User: The target is a YdhG-like domain-containing protein from Propionibacteriales.

Target sequence: MAESEFANVDDYLATQPAEVREVLENVRQVLHDAVPGAGETISYNMPTLTLDDKPLLYFSGWKQHISLYPIPPVDEDLAAAITPYIAGKGTLKFPLQEPIPYDLVARIAGAFVAGRGK

Starting nanobody, numbered sequentially: QVQLQESGGGLVQPGGSLRLSCAASGRTSITLYMGWFRQAPGKGREFVASIMLLGGYTDYTDSVKGRFTISRDNAKNTMYLQMNNLKPEDTATYYCARILLYDPPRGRYNVDHWGQGTQVTVSS

Expert: All structures and binding changes here come from computational predictions, not measurements.

User: In the binder's CDR1, Y33 rests against target K89 and hydrogen-bonds to its backbone. Does binding survive Y33->F intact?

Expert: No, it is predicted to weaken sharply, with no reliable pose. Phenylalanine keeps the ring but lacks the hydroxyl, so this particular design may depend on that hydrogen bond.

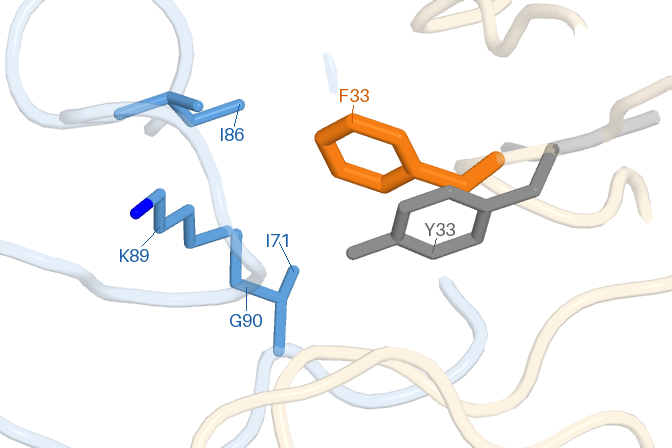
Y33->F near target K89 and G90, with the old side chain gray, the new one orange and target residues blue. Here and below, any dashes link polar atoms that lie close in one sampled model; the text goes by what most predictions agree on, which may be fewer bonds.

User: In CDR3, L100 contacts target P73, and Y102 contacts target K89 and G90. Is L100->F/Y102->E worth it?

Expert: Probably not; binding is predicted to fall steeply, and the docking is uncertain. Glutamate could pair with lysine but gives up a broad packing surface. Either edit could be responsible.

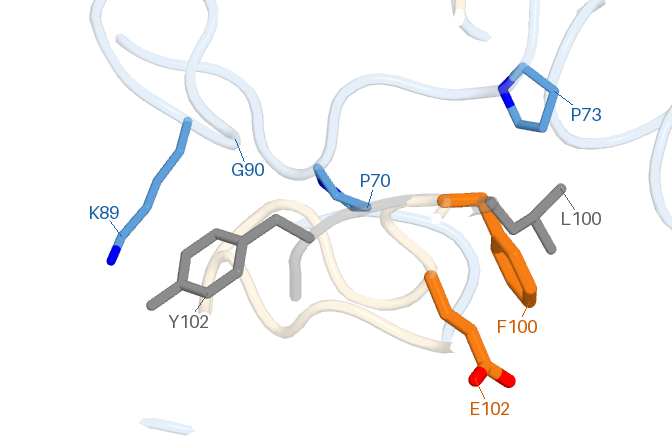
L100->F/Y102->E laid onto the earlier pose, beside target P70, P73, K89 and G90.

User: Is Y102->P, replacing that same ring alone, worse at binding than the incumbent?

Expert: Yes, far worse in the prediction, with no dependable pose. Proline removes the aromatic ring and restricts the backbone, and either could unsettle CDR3.

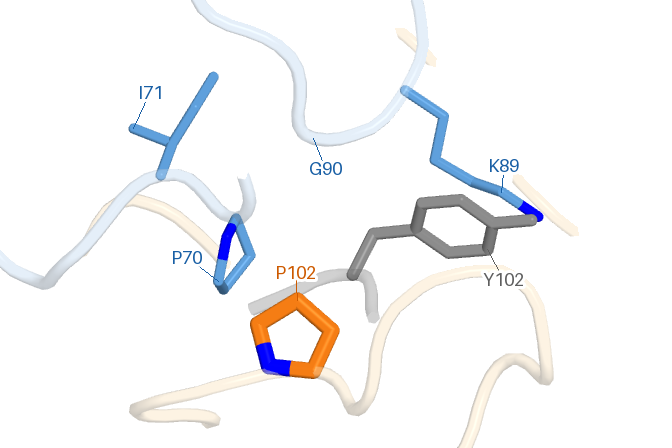
Y102->P near target P70, K89 and G90.

User: CDR3's R106 only grazes target Y44 and Y58. Rate R106->L for binding.

Expert: Beneficial, most likely, and this variant becomes the incumbent. Leucine settles against target Y44, plausibly supplying a nonpolar contact where the flexible arginine offers little in this design.

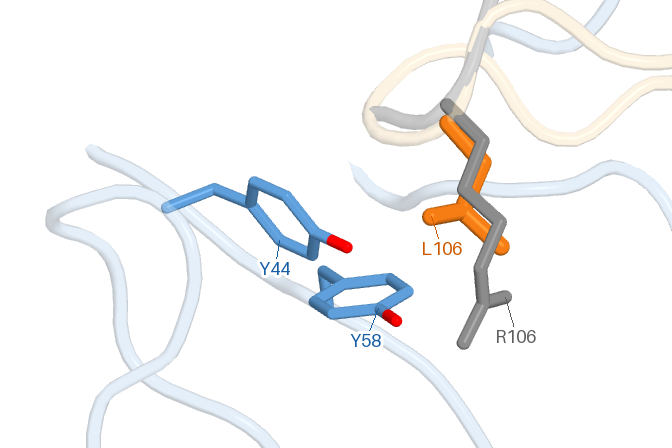
R106->L beside target Y44 and Y58.

User: CDR1's S29 just brushes target V74. Does binding survive S29->F intact?

Expert: Yes, predicted binding is about unchanged, so the incumbent stays. F29 lies against target P73 and V74, and binder Y57 gains a hydrogen bond to target G88's backbone. The added contacts bring no clear benefit.

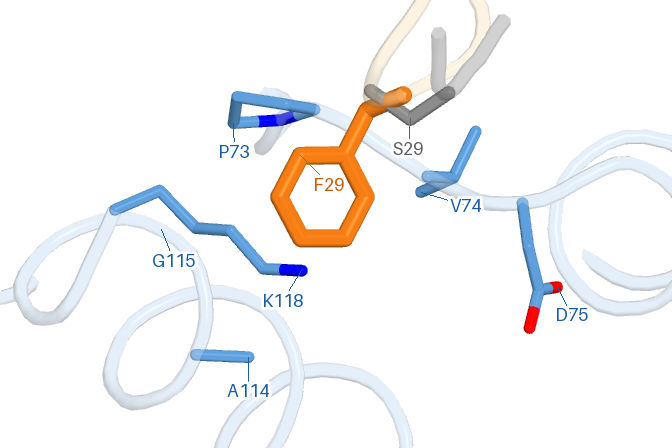
S29->F near target P73, V74 and D75.

User: Next is S29->Y/I30->L/Y102->Q/Y109->Q. Binder I30 contacts target D75 and E76 and shares a backbone hydrogen bond with V74. Binder S29 skims target V74, while Y102 presses on target K89 and Y109 grazes it. Worth it?

Expert: Probably not; a large loss of binding is predicted, without a trustworthy pose. Losing the Y102 ring again is a suspect, but these edits cannot be separated.

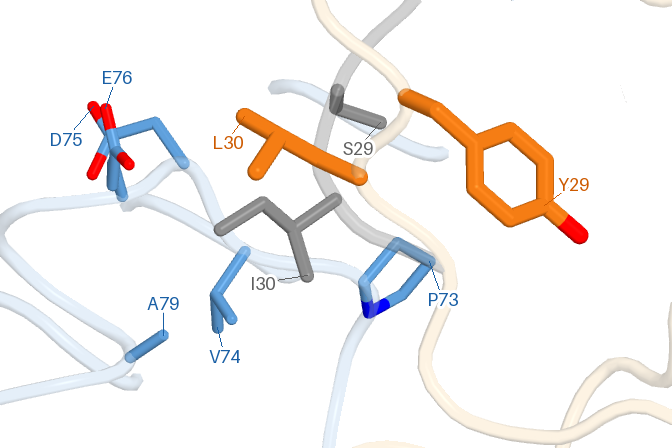
S29->Y/I30->L laid onto the earlier pose, near target V74, D75 and E76.

User: CDR2's L54 contacts target A79 and I86, and CDR3's P105 contacts target Y44 and Y58. Binder S29 and Y109 have only the light contacts just described. Is S29->I/L54->A/P105->V/Y109->D worse than the incumbent?

Expert: No, they're predicted to be comparable, and the incumbent stays. V105 adds target M46 and Y69 to its contacts, D109 forms a salt bridge with target K89, and binder S50 hydrogen-bonds to that lysine. However, A54 hardly reaches target T83 and I86, and I29 only grazes target K118. Gains and losses may cancel.

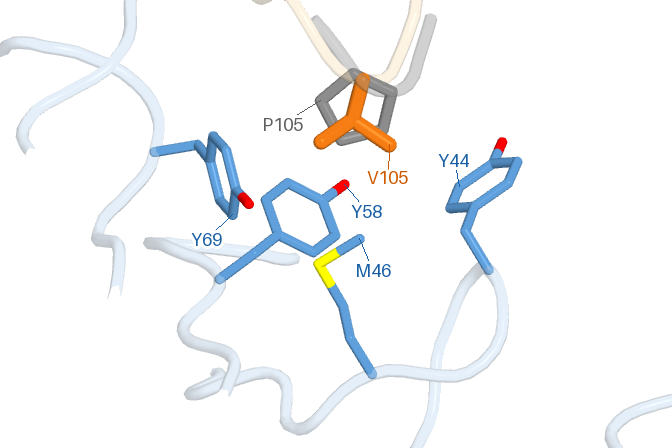
P105->V among target Y44, M46, Y58 and Y69.

User: Rate L54->I/P105->I, again replacing the leucine at target A79 and I86 and the proline at target Y44 and Y58.

Expert: Beneficial, most likely, making this the new incumbent. I54 keeps both contacts, I105 spans target Y44, M46, Y58 and Y69, and binder Y57 now meets target I86. Filling that largely aromatic patch while keeping bulk at 54 may explain the gain, though neither edit is tested alone.

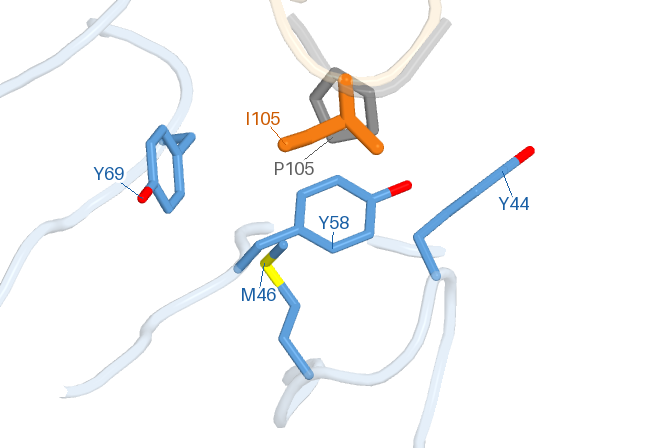
P105->I among target Y44, M46, Y58 and Y69.

User: CDR1's L32 sits on target I71 and V74, and CDR2's Y57 on target I86 and G88. Does binding survive L32->Y/Y57->K intact?

Expert: No, it is predicted to weaken. Y32 contacts target P73 instead, and K57 scarcely reaches target G88. Binder I30 also loses target D75 and E76, and binder Y33 loses its packing against target K89. The larger ring may displace CDR1, though a lysine near target K89 could also hurt.

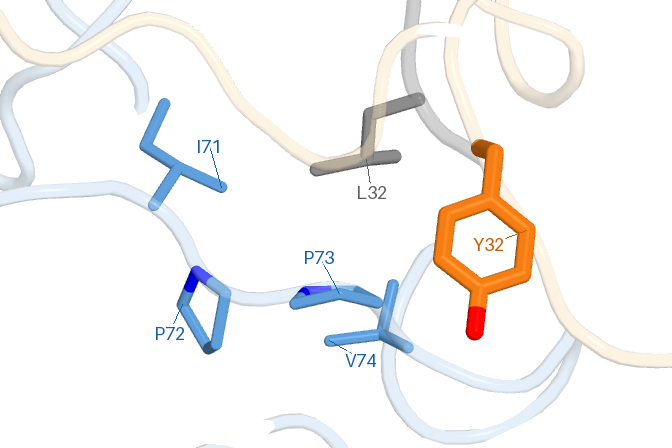
L32->Y beside target I71, P72, P73 and V74.

User: L32->Q/Y57->L/Y102->L/P104->V revisits those positions and changes CDR3, where Y102 meets target K89 and P104 meets target Y69, P70 and G90. Worth it?

Expert: Probably not; predicted binding drops heavily, and no convincing pose emerges. The variant puts a polar group at a nonpolar contact and removes both the Y102 ring and a proline that may shape CDR3. The cause is unresolved.

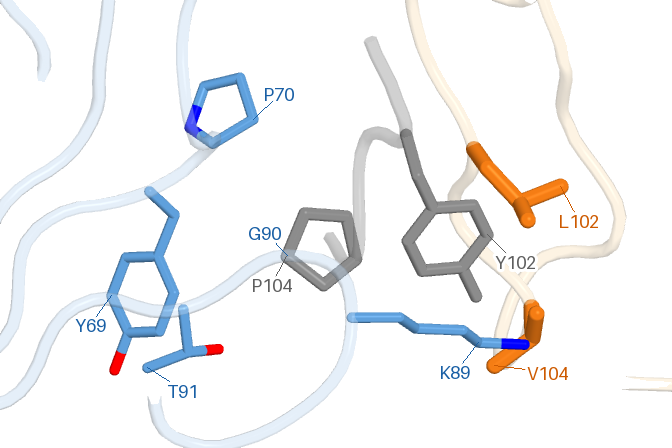
Y102->L/P104->V laid onto the earlier pose, near target Y69, P70, K89 and G90.

User: Binder I30 contacts target D75 and E76, I54 contacts A79 and I86, D103 grazes Y58 and P70, and P104 meets Y69, P70 and G90. Is I30->V/I54->T/D103->M/P104->K worse than the incumbent?

Expert: Yes, much worse by prediction, with the binder's placement uncertain. Shrinking two hydrophobic side chains and swapping proline for a charged residue could each contribute.

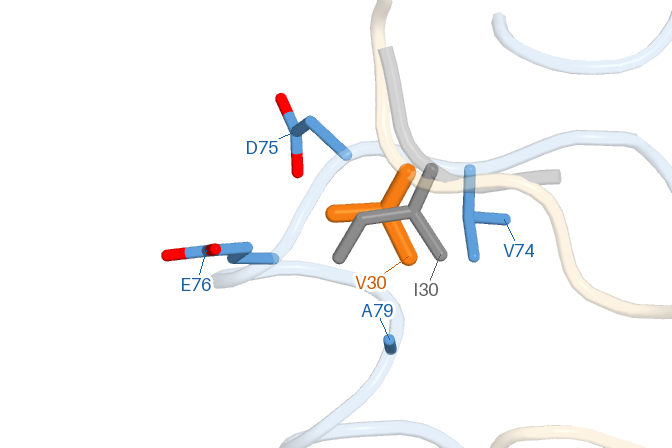
I30->V near target V74, D75, E76 and A79.

User: Binder Y33 still hydrogen-bonds to target K89, CDR2's G55 has no steady contact, Y57 rests on target I86 and G88, and L106 on target Y44. Rate Y33->F/G55->A/Y57->V/L106->R.

Expert: Beneficial, most likely, and it becomes the incumbent. F33 lies against target K89, A55 and V57 lightly touch target I86 and G88 respectively, and the restored R106 hydrogen-bonds to target Y58. Binder I30 gains target P73 and V74 but loses E76, while binder L32 loses target V74.

No single edit can be credited. Y33->F alone is predicted to be very damaging in the starting design, and leucine is favored at 106 there, so both preferences seem to depend on the surrounding residues.

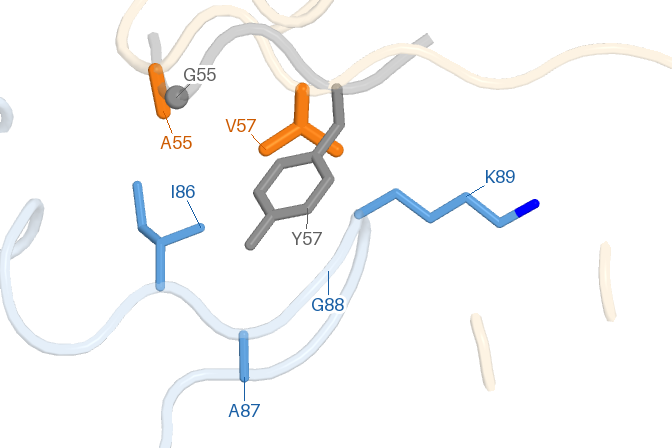
G55->A/Y57->V beside target I86, A87, G88 and K89.

User: Binder Y102 still leans on target K89. Does binding survive Y102->F intact?

Expert: Yes, it is predicted to stay about level, and the incumbent remains. F102 keeps the contact, although binder R106 loses its hydrogen bond to target Y58. Given the other edits at 102, the ring appears to matter more than its hydroxyl.

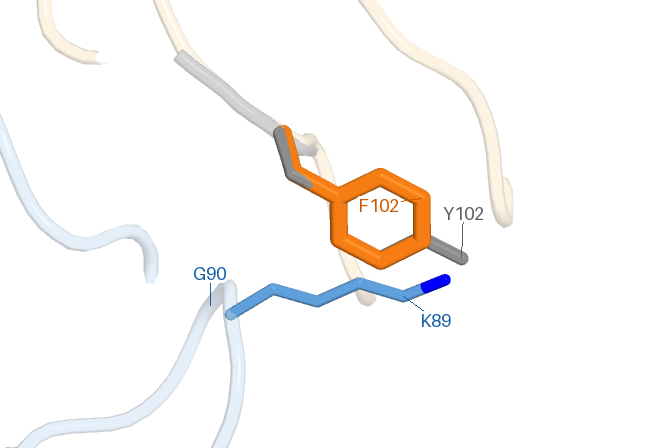
Y102->F beside target K89 and G90.

User: CDR3's L101 contacts target P70, and R106 hydrogen-bonds to target Y58. Is L101->Y/R106->T worth it?

Expert: Probably not; binding is predicted to fall sharply. Y101 still meets target P70, T106 trades the hydrogen bond for contact with target Y44, and binder Y109 gains a hydrogen bond to target K89. These contacts do not explain so large a loss.

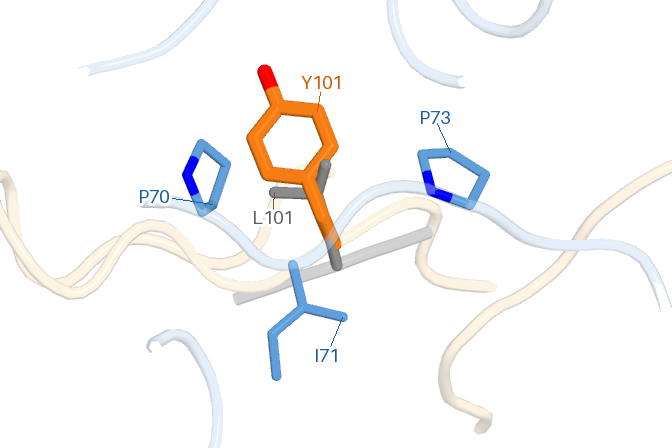
L101->Y near target P70, I71 and P73.

User: Binder I54 contacts target A79, I82 and I86, and Y109 grazes target K89. Is I54->A/Y109->F worse than the incumbent?

Expert: Yes, far worse, the prediction says. F109 rests against target K89, but A54 only skims target E76 and A79. Emptying that hydrophobic site is a plausible cause. The earlier variant with A54 holds level, perhaps because its other edits compensate.

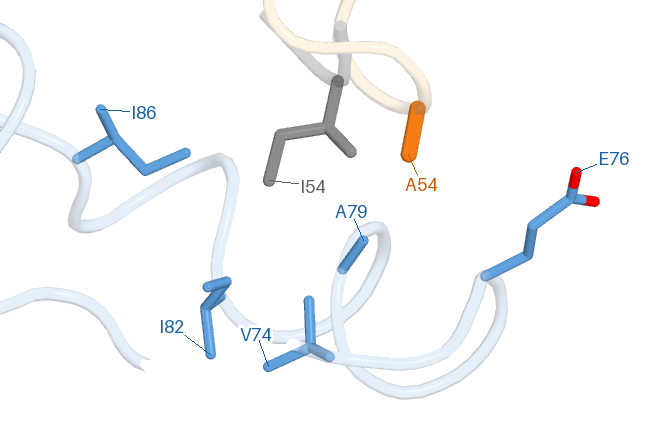
I54->A near target E76, A79, I82 and I86.

User: Which design is best overall?

Expert: The one carrying Y33->F/L54->I/G55->A/Y57->V/P105->I relative to the start. It has a confidently modelled interface and far better predicted binding.

Final sequence: QVQLQESGGGLVQPGGSLRLSCAASGRTSITLFMGWFRQAPGKGREFVASIMLIAGVTDYTDSVKGRFTISRDNAKNTMYLQMNNLKPEDTATYYCARILLYDPIRGRYNVDHWGQGTQVTVSS

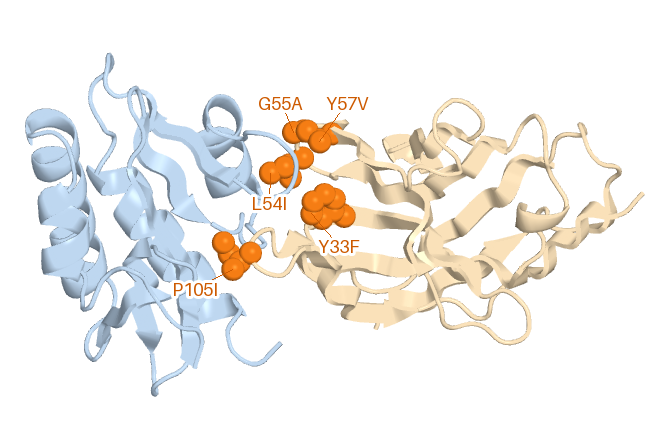
The final complex, with the target pale blue, the binder pale orange and side chains that differ from the start as orange spheres.

User: What does this target want from a binder?

Expert: The predictions favor mostly hydrophobic packing. Target K89, in a loop, is surrounded by binder F33, M52 and an aromatic ring at 102, with binder D59 supplying a salt bridge. Isoleucine suits binder position 105, against target Y44, M46, Y58 and Y69, and position 54, against target helix residues A79 and I82 and nearby I86.

Along the target loop from P70 to D75, the best design keeps its aliphatic I30, L32, L100 and L101, with P104 beside target Y69, P70 and G90. Whether binder position 33 needs a hydroxyl, and whether 106 prefers arginine or leucine, appears to depend on context.

The predictions argue against nonaromatic residues at 102. Less certainly, since those edits come in groups, they discourage shrinking 54, replacing P104 or putting larger rings at 32, 100 and 101. Extra contacts alone, as at 29, do not ensure better predicted binding.